Scientist: The target is a phage gp6-like head-tail connector protein from Enterococcus cecorum, or possibly one domain of it: MNKGMNLPERLKFCLEATIFKKTDEETLDILRKLQTDNTIVSIGKIPVHDFATAALIYLNVISYDENCTENTDYLLEVYTGFKKDYENGTLNL

Our starting binder is a nanobody, numbered sequentially along its chain: QVQLVESGGGLVQAGGSLRLSCAASGSTYGIQIMGWYRQAPGKERELVAAISNNGRNKYYADSVKGRFTISRDNAKNTVYLQMNSLKPEDTAVYYCAAFDYVTMIEYWGQGTQVTVSS

Predicted starting complex, target first:
Amino acid sequence: MNKGMNLPERLKFCLEATIFKKTDEETLDILRKLQTDNTIVSIGKIPVHDFATAALIYLNVISYDENCTENTDYLLEVYTGFKKDYENGTLNL
Amino acid sequence: QVQLVESGGGLVQAGGSLRLSCAASGSTYGIQIMGWYRQAPGKERELVAAISNNGRNKYYADSVKGRFTISRDNAKNTVYLQMNSLKPEDTAVYYCAAFDYVTMIEYWGQGTQVTVSS
């Protein structure tokens, strides 16, 4: 739906949804569309869909047990750390 | 701004070893993964190895598995590539790279030459 976002914007969307705990219908619709995005992100060879899936797991919208992969486990650890640091004032968005 | 500075390249005989270092400086908080690419003349750049900032997630290209080891020292913001059993096919410019998951910016070092003579 929102295919007007470039790659950094798509990844930032997933991060911000996670950090700000955004569960409104529009946000979730975008995250679900990003779950079909196979664009590979940089060094880690992690596709966009794993960032979106990790965000949805973090937000408790989809089940960890049914959706977890090695990539989503790593991203969940990253998101958890960023959220903690945001709450502590160490990370500014 | 993040700067990546590589060191440790050089000339070595086949069967020998080299250790590359990449020190990251500047605004490194969001850097969640660092690694090494290489590019031989006339070939496409390829990812050689990568390591997450917690050190638990590592990637190696099939061509280097068992010979190369990636590691990091978080106190120094430095990533290492230990290259053992070097072959002439490993000859390339090796580039350090890092990806920041907050800013979504990818950073690159200047490259360091590794030359393996037969």
């Amino acid at each position: 739906m929102n295919k007007g976002m470039n790659l950094p914007e798509r990844l930032k969307f997933c991060l911000e949804a996670t950090i700000f705990k955004k569960t409104d219908e529009e946000t979730l619709d975008i995250l679900r569309k990003l779950q079909t995005d196979n664009t590979i992100v940089s060094i880690g060879k992690i596709p966009v869909h794993d960032f979106a899936t990790a965000a949805l797991i973090y937000l408790n919208v989809i089940s960890y047990d049914e959706n977890c992969t090695e990539n989503t486990d790593y991203l969940l650890e990253v998101y958890t750390g960023f959220k903690k640091d945001y709450e502590n004032g160490t990370l500014n968005l | 701004q993040v700067q990546l500075v590589e060191s440790g390249g050089g000339l070595v005989q086949a069967g020998g070893s080299l250790r590359l270092s990449c020190a990251a400086s500047g605004s490194t908080y969001g850097i969640q993964i660092m690694g090494w690419y290489r590019q031989a003349p006339g070939k496409e750049r390829e990812l050689v190895a990568a390591i997450s900032n917690n050190g638990r997630n590592k990637y190696y290209a099939d061509s280097v598995k068992g010979r190369f080891t990636i590691s990091r020292d978080n106190a120094k913001n430095t990533v290492y590539l230990q290259m053992n059993s070097l072959k002439p096919e490993d000859t390339a410019v090796y580039y350090c790279a890092a990806f920041d998951y907050v800013t979504m910016i990818e950073y690159w070092g200047q490259g360091t030459q590794v030359t393996v003579s037969s």

Where does it sit?

Colleague: Against target helices bearing Leu11, Phe51, Tyr74 and Phe82, and the target loop from Val41 to Ile46. All structures and binding effects here are computed and would need experimental confirmation. Each step is compared with the reference, the best design so far.

Scientist: How would you tag the binder's Gln32→Glu, in CDR1: better, worse or tie?

Colleague: Better, by prediction, so it becomes the reference. Gln32 has a backbone hydrogen bond to the target's Tyr74 and rests against Val78 and Phe82. Glutamate loses Phe82 but adds a second hydrogen bond to Tyr74, which probably explains the gain.

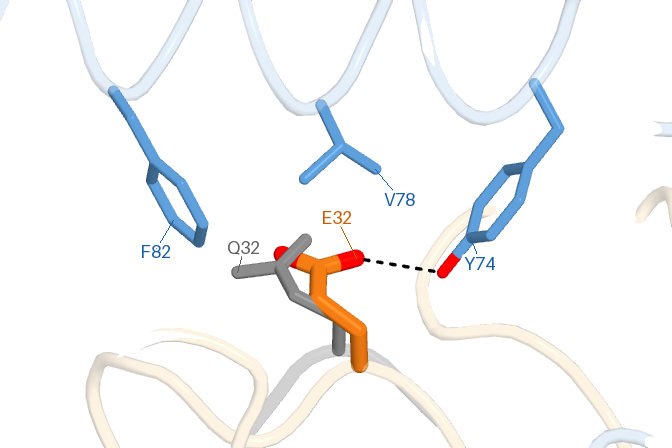
Gln32→Glu near Tyr74, Val78 and Phe82, with the old side chain gray, the new one orange and target residues blue. Each close-up shows one of several predicted models, with close polar atoms joined by dashes; the text counts only contacts that most of the models share.

Scientist: Does Phe99→Leu/Met104→Phe, in CDR3, compromise recognition of the target?

Colleague: No, predicted recognition improves, and both are kept. Phe99 lies against the target's Leu11, Val41 and Ser42, whereas leucine only grazes the loop. Phe104 retains methionine's contacts with the target's Pro8 and Leu11 and adds Lys12 and Phe51. That wider coverage may help, but the substitutions' effects can't be separated here.

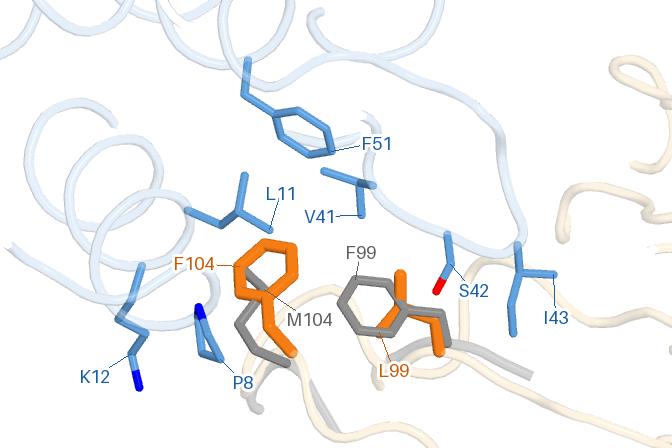
Phe99→Leu/Met104→Phe, with the target's Pro8, Leu11, Lys12, Val41, Ser42 and Phe51.

Scientist: Is Ala97→Trp/Tyr101→Met/Phe104→Ile/Glu106→Tyr, all in CDR3, predicted to bind more strongly?

Colleague: No, it appears far weaker, with no reliable placement on the target. In the reference, Tyr101 nestles among the target's Phe51, Tyr74, Leu75 and Phe82, Phe104 covers the Leu11 patch, Glu106 hydrogen-bonds to Ser42, and Ala97 skims Ile43. Lost rings, a lost bond or tryptophan's bulk could each be responsible.

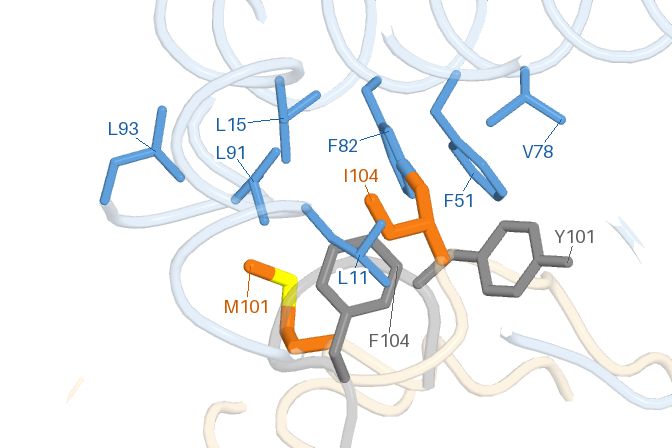
Tyr101→Met and Phe104→Ile, with the target's Leu11, Leu15, Phe51, Val78 and Phe82.

Scientist: What tag does Tyr59→Asp, in CDR2, get?

Colleague: Worse, as modelled, so tyrosine stays. Its ring lies against the target's Lys45, which the shorter aspartate hardly reaches. Neighboring contacts shift too: the binder's Tyr37 gains a hydrogen bond to the target's Ser42 backbone, while binder residues Ile33 and Leu47 lose some loop contacts. In this setting, the gains apparently don't cover the losses.

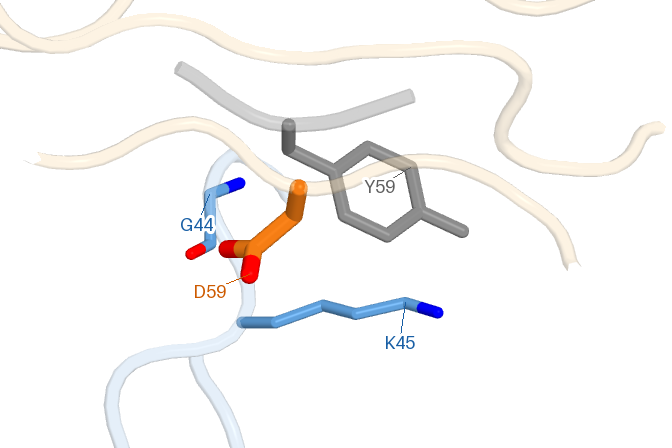
Tyr59→Asp beside the target's Gly44 and Lys45.

Scientist: Does Gly30→Thr/Glu32→Arg/Gly35→Glu/Ser52→Pro, across CDR1 and CDR2, compromise recognition?

Colleague: Yes, severely in the prediction, which finds no dependable binding arrangement. Before, Glu32 and Ser52 both meet the target's Tyr74, and the glycines brush Phe82 and Ile43. Charge reversal, crowding at the glycine positions and proline's backbone constraint are all plausible causes.

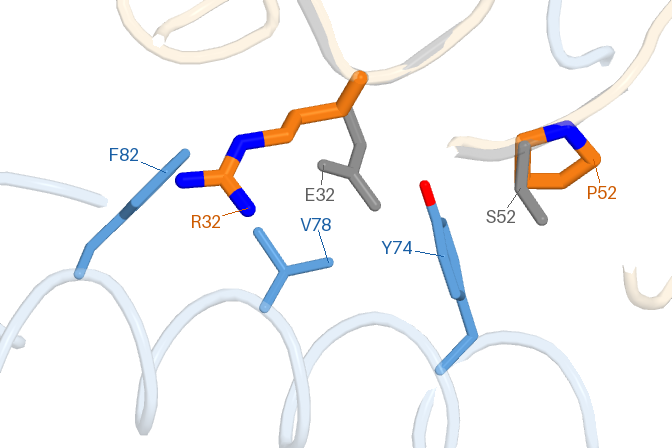
Glu32→Arg and Ser52→Pro laid onto the earlier design's pose, with the target's Tyr74, Val78 and Phe82.

Scientist: Should we expect stronger binding from Ser52→Ala/Asn53→Lys, in CDR2?

Colleague: Yes, predicted binding is stronger, and both carry forward. Alanine touches the target's Tyr74 as serine does, and neither residue at 53 makes a lasting target contact. The binder even loses contacts with the target's Gly44 and Leu75, so the contacts don't explain the gain.

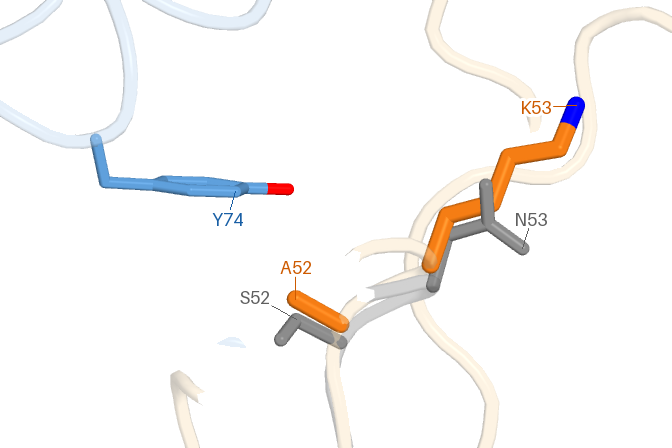
Ser52→Ala/Asn53→Lys near the target's Tyr74.

Scientist: Better, worse or tie for Ile33→Val, in CDR1?

Colleague: A predicted tie, so isoleucine stays. It touches the target's Ile43 and Tyr74, while the smaller valine touches Ile43 and Gly44. Both offer a nonpolar surface to Ile43, which may be why little changes.

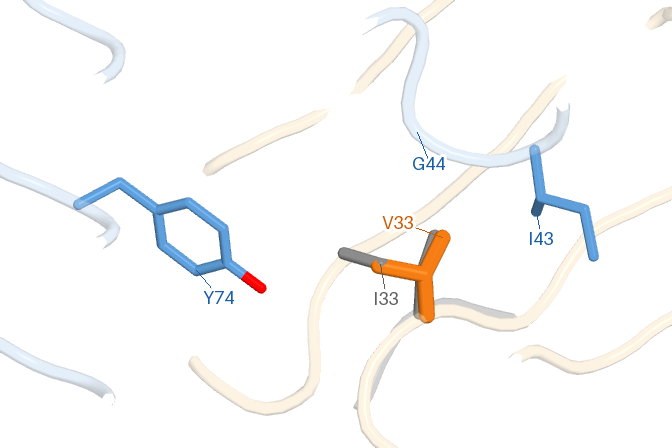
Ile33→Val with the target's Ile43, Gly44 and Tyr74.

Scientist: Does recognition suffer with Tyr101→Phe, in CDR3?

Colleague: No, computed recognition is essentially unaffected, and the reference stands. Either ring sits among the target's Phe51, Tyr74 and Phe82, suggesting that the hydroxyl adds little in this aromatic pocket.

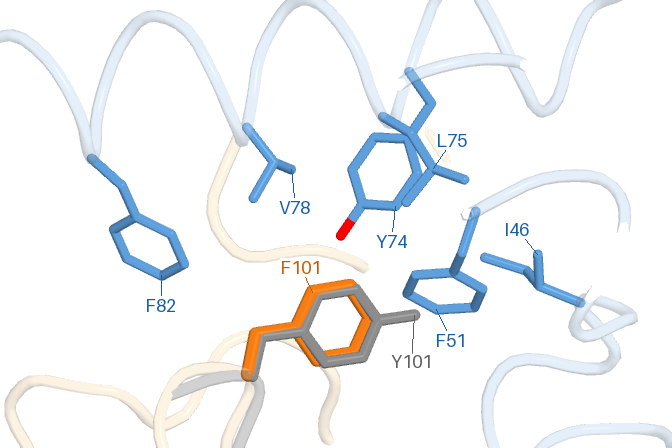
Tyr101→Phe among the target's Phe51, Tyr74, Leu75 and Phe82.

Scientist: Is Ala97→Leu/Glu106→Met, in CDR3, predicted to bind more strongly?

Colleague: No, it looks much weaker, and its position on the target is uncertain. In the reference both residues touch the target's Ile43, and Glu106 hydrogen-bonds to Ser42. Methionine is a poor substitute for that acceptor, and leucine may crowd the loop. Either could matter.

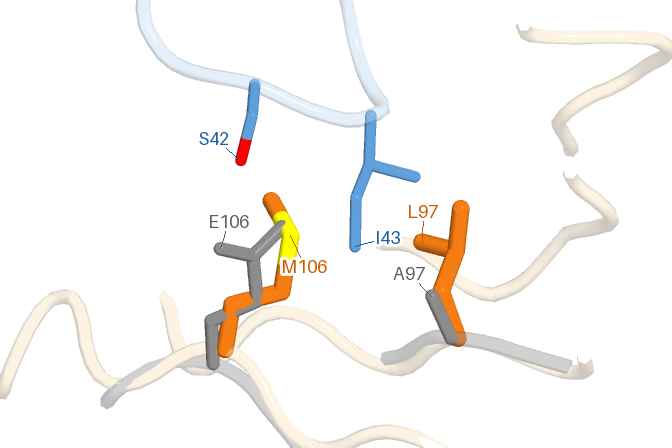
Ala97→Leu/Glu106→Met laid onto the earlier design's pose, with the target's Ser42 and Ile43.

Scientist: How would you tag Asn54→Lys/Tyr101→Glu, in CDR2 and CDR3?

Colleague: Far worse by prediction, with no trustworthy complex. The substitutions replace Asn54, which hydrogen-bonds to the target's Glu77, and the ring that fills the pocket by Phe51, Tyr74 and Phe82. Burying a charge among those aromatics is likely costly, though the lysine may share the blame.

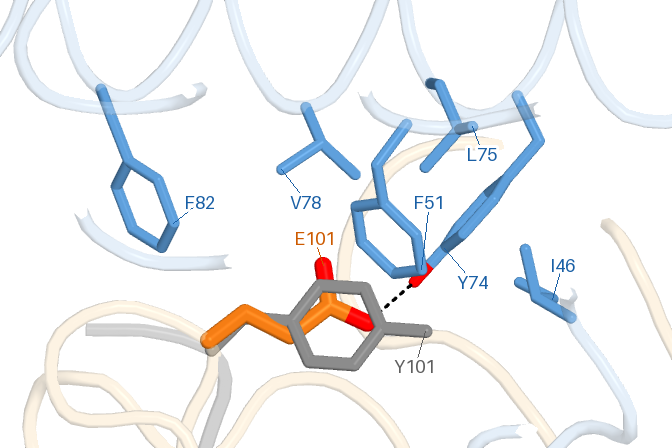
Tyr101→Glu with the target's Phe51, Tyr74, Leu75 and Phe82.

Scientist: Does Ile33→Met, in CDR1, compromise recognition?

Colleague: No, modelled recognition improves, making this the reference. Methionine keeps isoleucine's contact with the target's Ile43 and drops the one with Tyr74. Its flexible, unbranched chain may fit more comfortably, but the contacts alone don't show why.

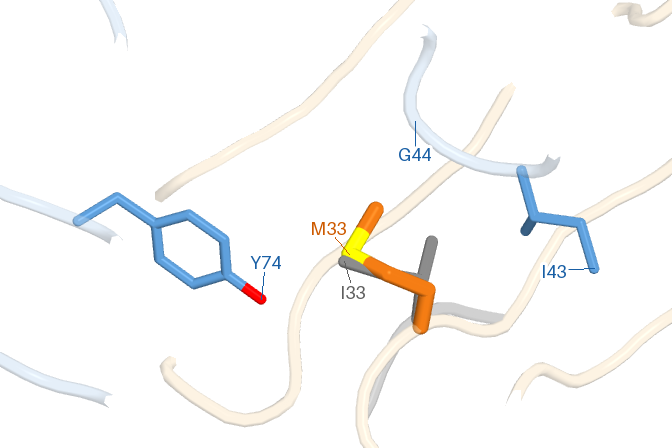
Ile33→Met near the target's Ile43, Gly44 and Tyr74.

Scientist: Would Ala97→Thr/Phe104→Gly, in CDR3, be expected to bind more strongly?

Colleague: No, predicted binding is weaker, so neither is kept. Threonine meets the target's Ile43 as alanine does. Glycine, however, gives up phenylalanine's hold on the target's Pro8, Leu11, Lys12 and Phe51, only skimming the first two. Uncovering that patch is the likelier cause, even though the binder's Val102 now reaches the target's Leu15.

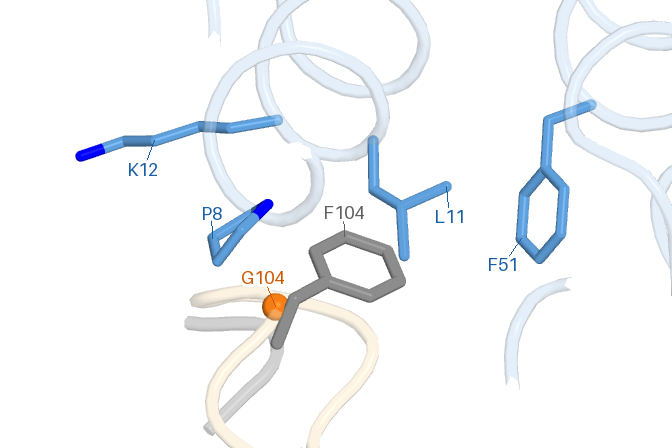
Phe104→Gly with the target's Pro8, Leu11, Lys12 and Phe51.

Scientist: With Met33 in place, what tag does Tyr101→Phe get?

Colleague: A tie in the prediction, so tyrosine remains. Both rings contact the target's Phe51, Tyr74 and Phe82, and the hydroxyl again seems dispensable.

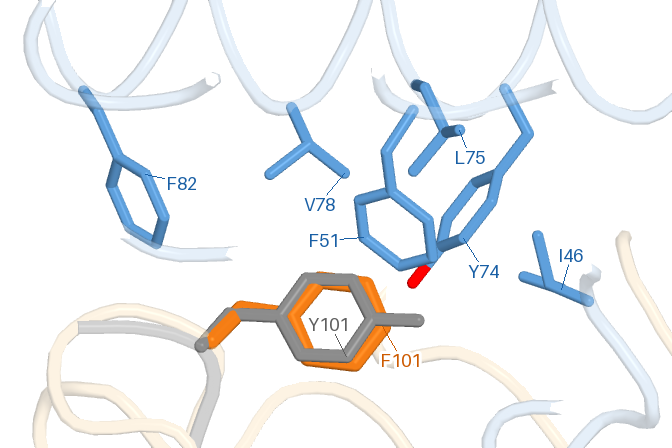
Tyr101→Phe with the target's Ile46, Phe51, Tyr74 and Phe82.

Scientist: Does Ala52→Ser/Tyr59→Asp/Tyr101→Phe/Glu106→Asp, across CDR2 and CDR3, compromise recognition?

Colleague: No, recognition is predicted to improve, and all four enter the reference. Ser52 still meets the target's Tyr74. Asp59 keeps tyrosine's contact with Lys45 and adds a hydrogen bond to its backbone. Phe101 adds Leu75 to its pocket contacts, and Asp106 preserves the Ser42 hydrogen bond while nestling against Ser42 and Ile43. The binder's Asn54, Leu99 and Trp108 gain contacts too. No single substitution earns the credit, and since Tyr59→Asp alone fares worse earlier, its effect seems to depend on its surroundings.

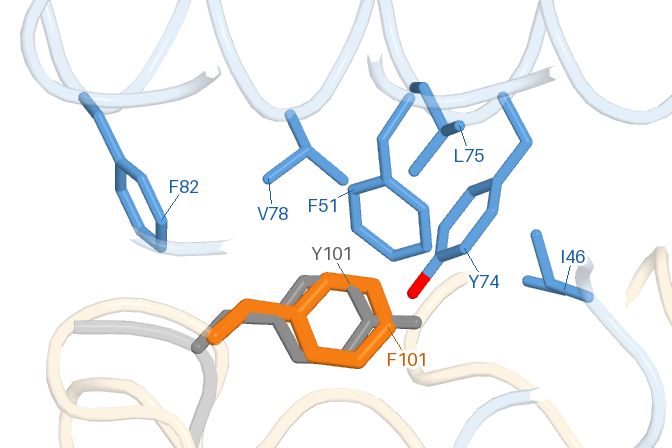
Tyr101→Phe among the target's Phe51, Tyr74, Leu75, Val78 and Phe82.

Scientist: Is Phe104→Met, in CDR3, predicted to bind more strongly?

Colleague: No, it appears comparable, and phenylalanine stays. Methionine now reaches the same target residues: Pro8, Leu11, Lys12 and Phe51. The patch seems to need hydrophobic reach more than a ring, which cautions against crediting the earlier gain to Phe104 alone.

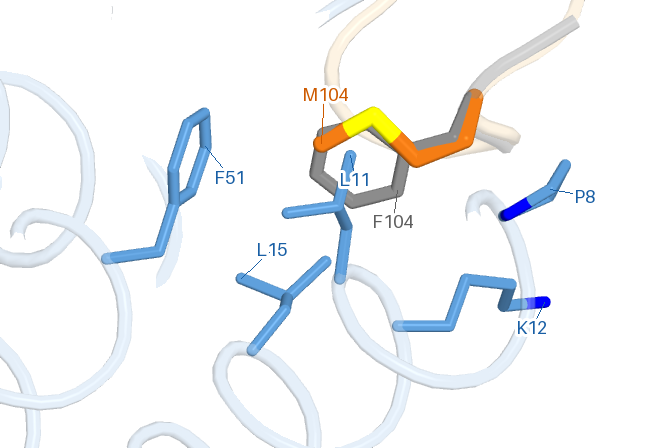
Phe104→Met with the target's Pro8, Leu11, Lys12, Leu15 and Phe51.

Scientist: And your tag for Gly35→Pro/Thr103→Ile, in CDR1 and CDR3?

Colleague: Far worse, as computed, with no convincing fit to the target. The original residues make only glancing contact, Gly35 with the target's Ile43 and Thr103 with Lys12, so lost contacts explain little. Proline may distort the binder's strand, but its effect isn't isolated.

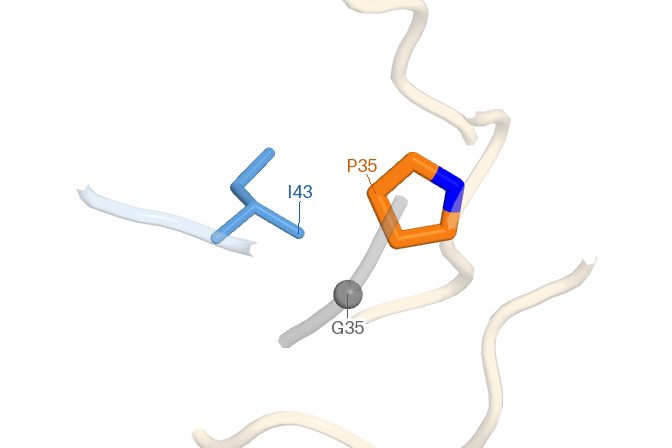
Gly35→Pro near the target's Ile43.

Scientist: Which design comes out best overall?

Colleague: The one carrying Gln32→Glu/Ile33→Met/Asn53→Lys/Tyr59→Asp/Phe99→Leu/Tyr101→Phe/Met104→Phe/Glu106→Asp. Its prediction is far better than the starting design's, with a confidently modelled interface. Its sequence is: QVQLVESGGGLVQAGGSLRLSCAASGSTYGIEMMGWYRQAPGKERELVAAISKNGRNKDYADSVKGRFTISRDNAKNTVYLQMNSLKPEDTAVYYCAALDFVTFIDYWGQGTQVTVSS

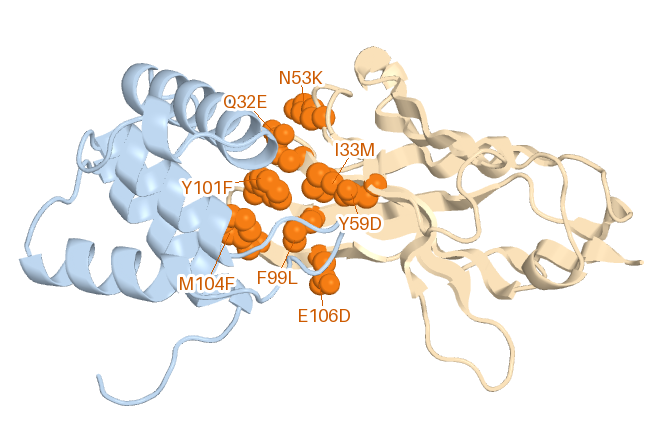
The final complex, with the target pale blue, the binder pale orange and side chains that differ from the start as orange spheres.

Scientist: So what does this target want from a binder?

Colleague: The predictions favor hydrophobic CDR3 side chains against the helices: tyrosine or phenylalanine at 101 for the target's Phe51, Tyr74 and Phe82 pocket, and phenylalanine or methionine at 104 for its Leu11 patch. They also favor Glu32 hydrogen-bonding to the target's Tyr74, and Met33 against its Ile43. Along the target's loop, the best design has an acid at 106 bonding to Ser42 and a small Ala97 beside Ile43.

The binder's Tyr29 and Val102 against the target's Phe82 and Leu91, and its Arg56 salt bridge to Glu77, are present at both start and finish, though never varied. Asn54 also bonds to Glu77, and Asp59 appears only conditionally useful.

The predictions disfavor variants that enlarge Ala97, replace Gly35, reverse the charge at 32, remove the ring at 101, strip the side chain at 104 or lose the acid at 106. Those substitutions all come in combinations, so each is a reason for caution without being an established cause.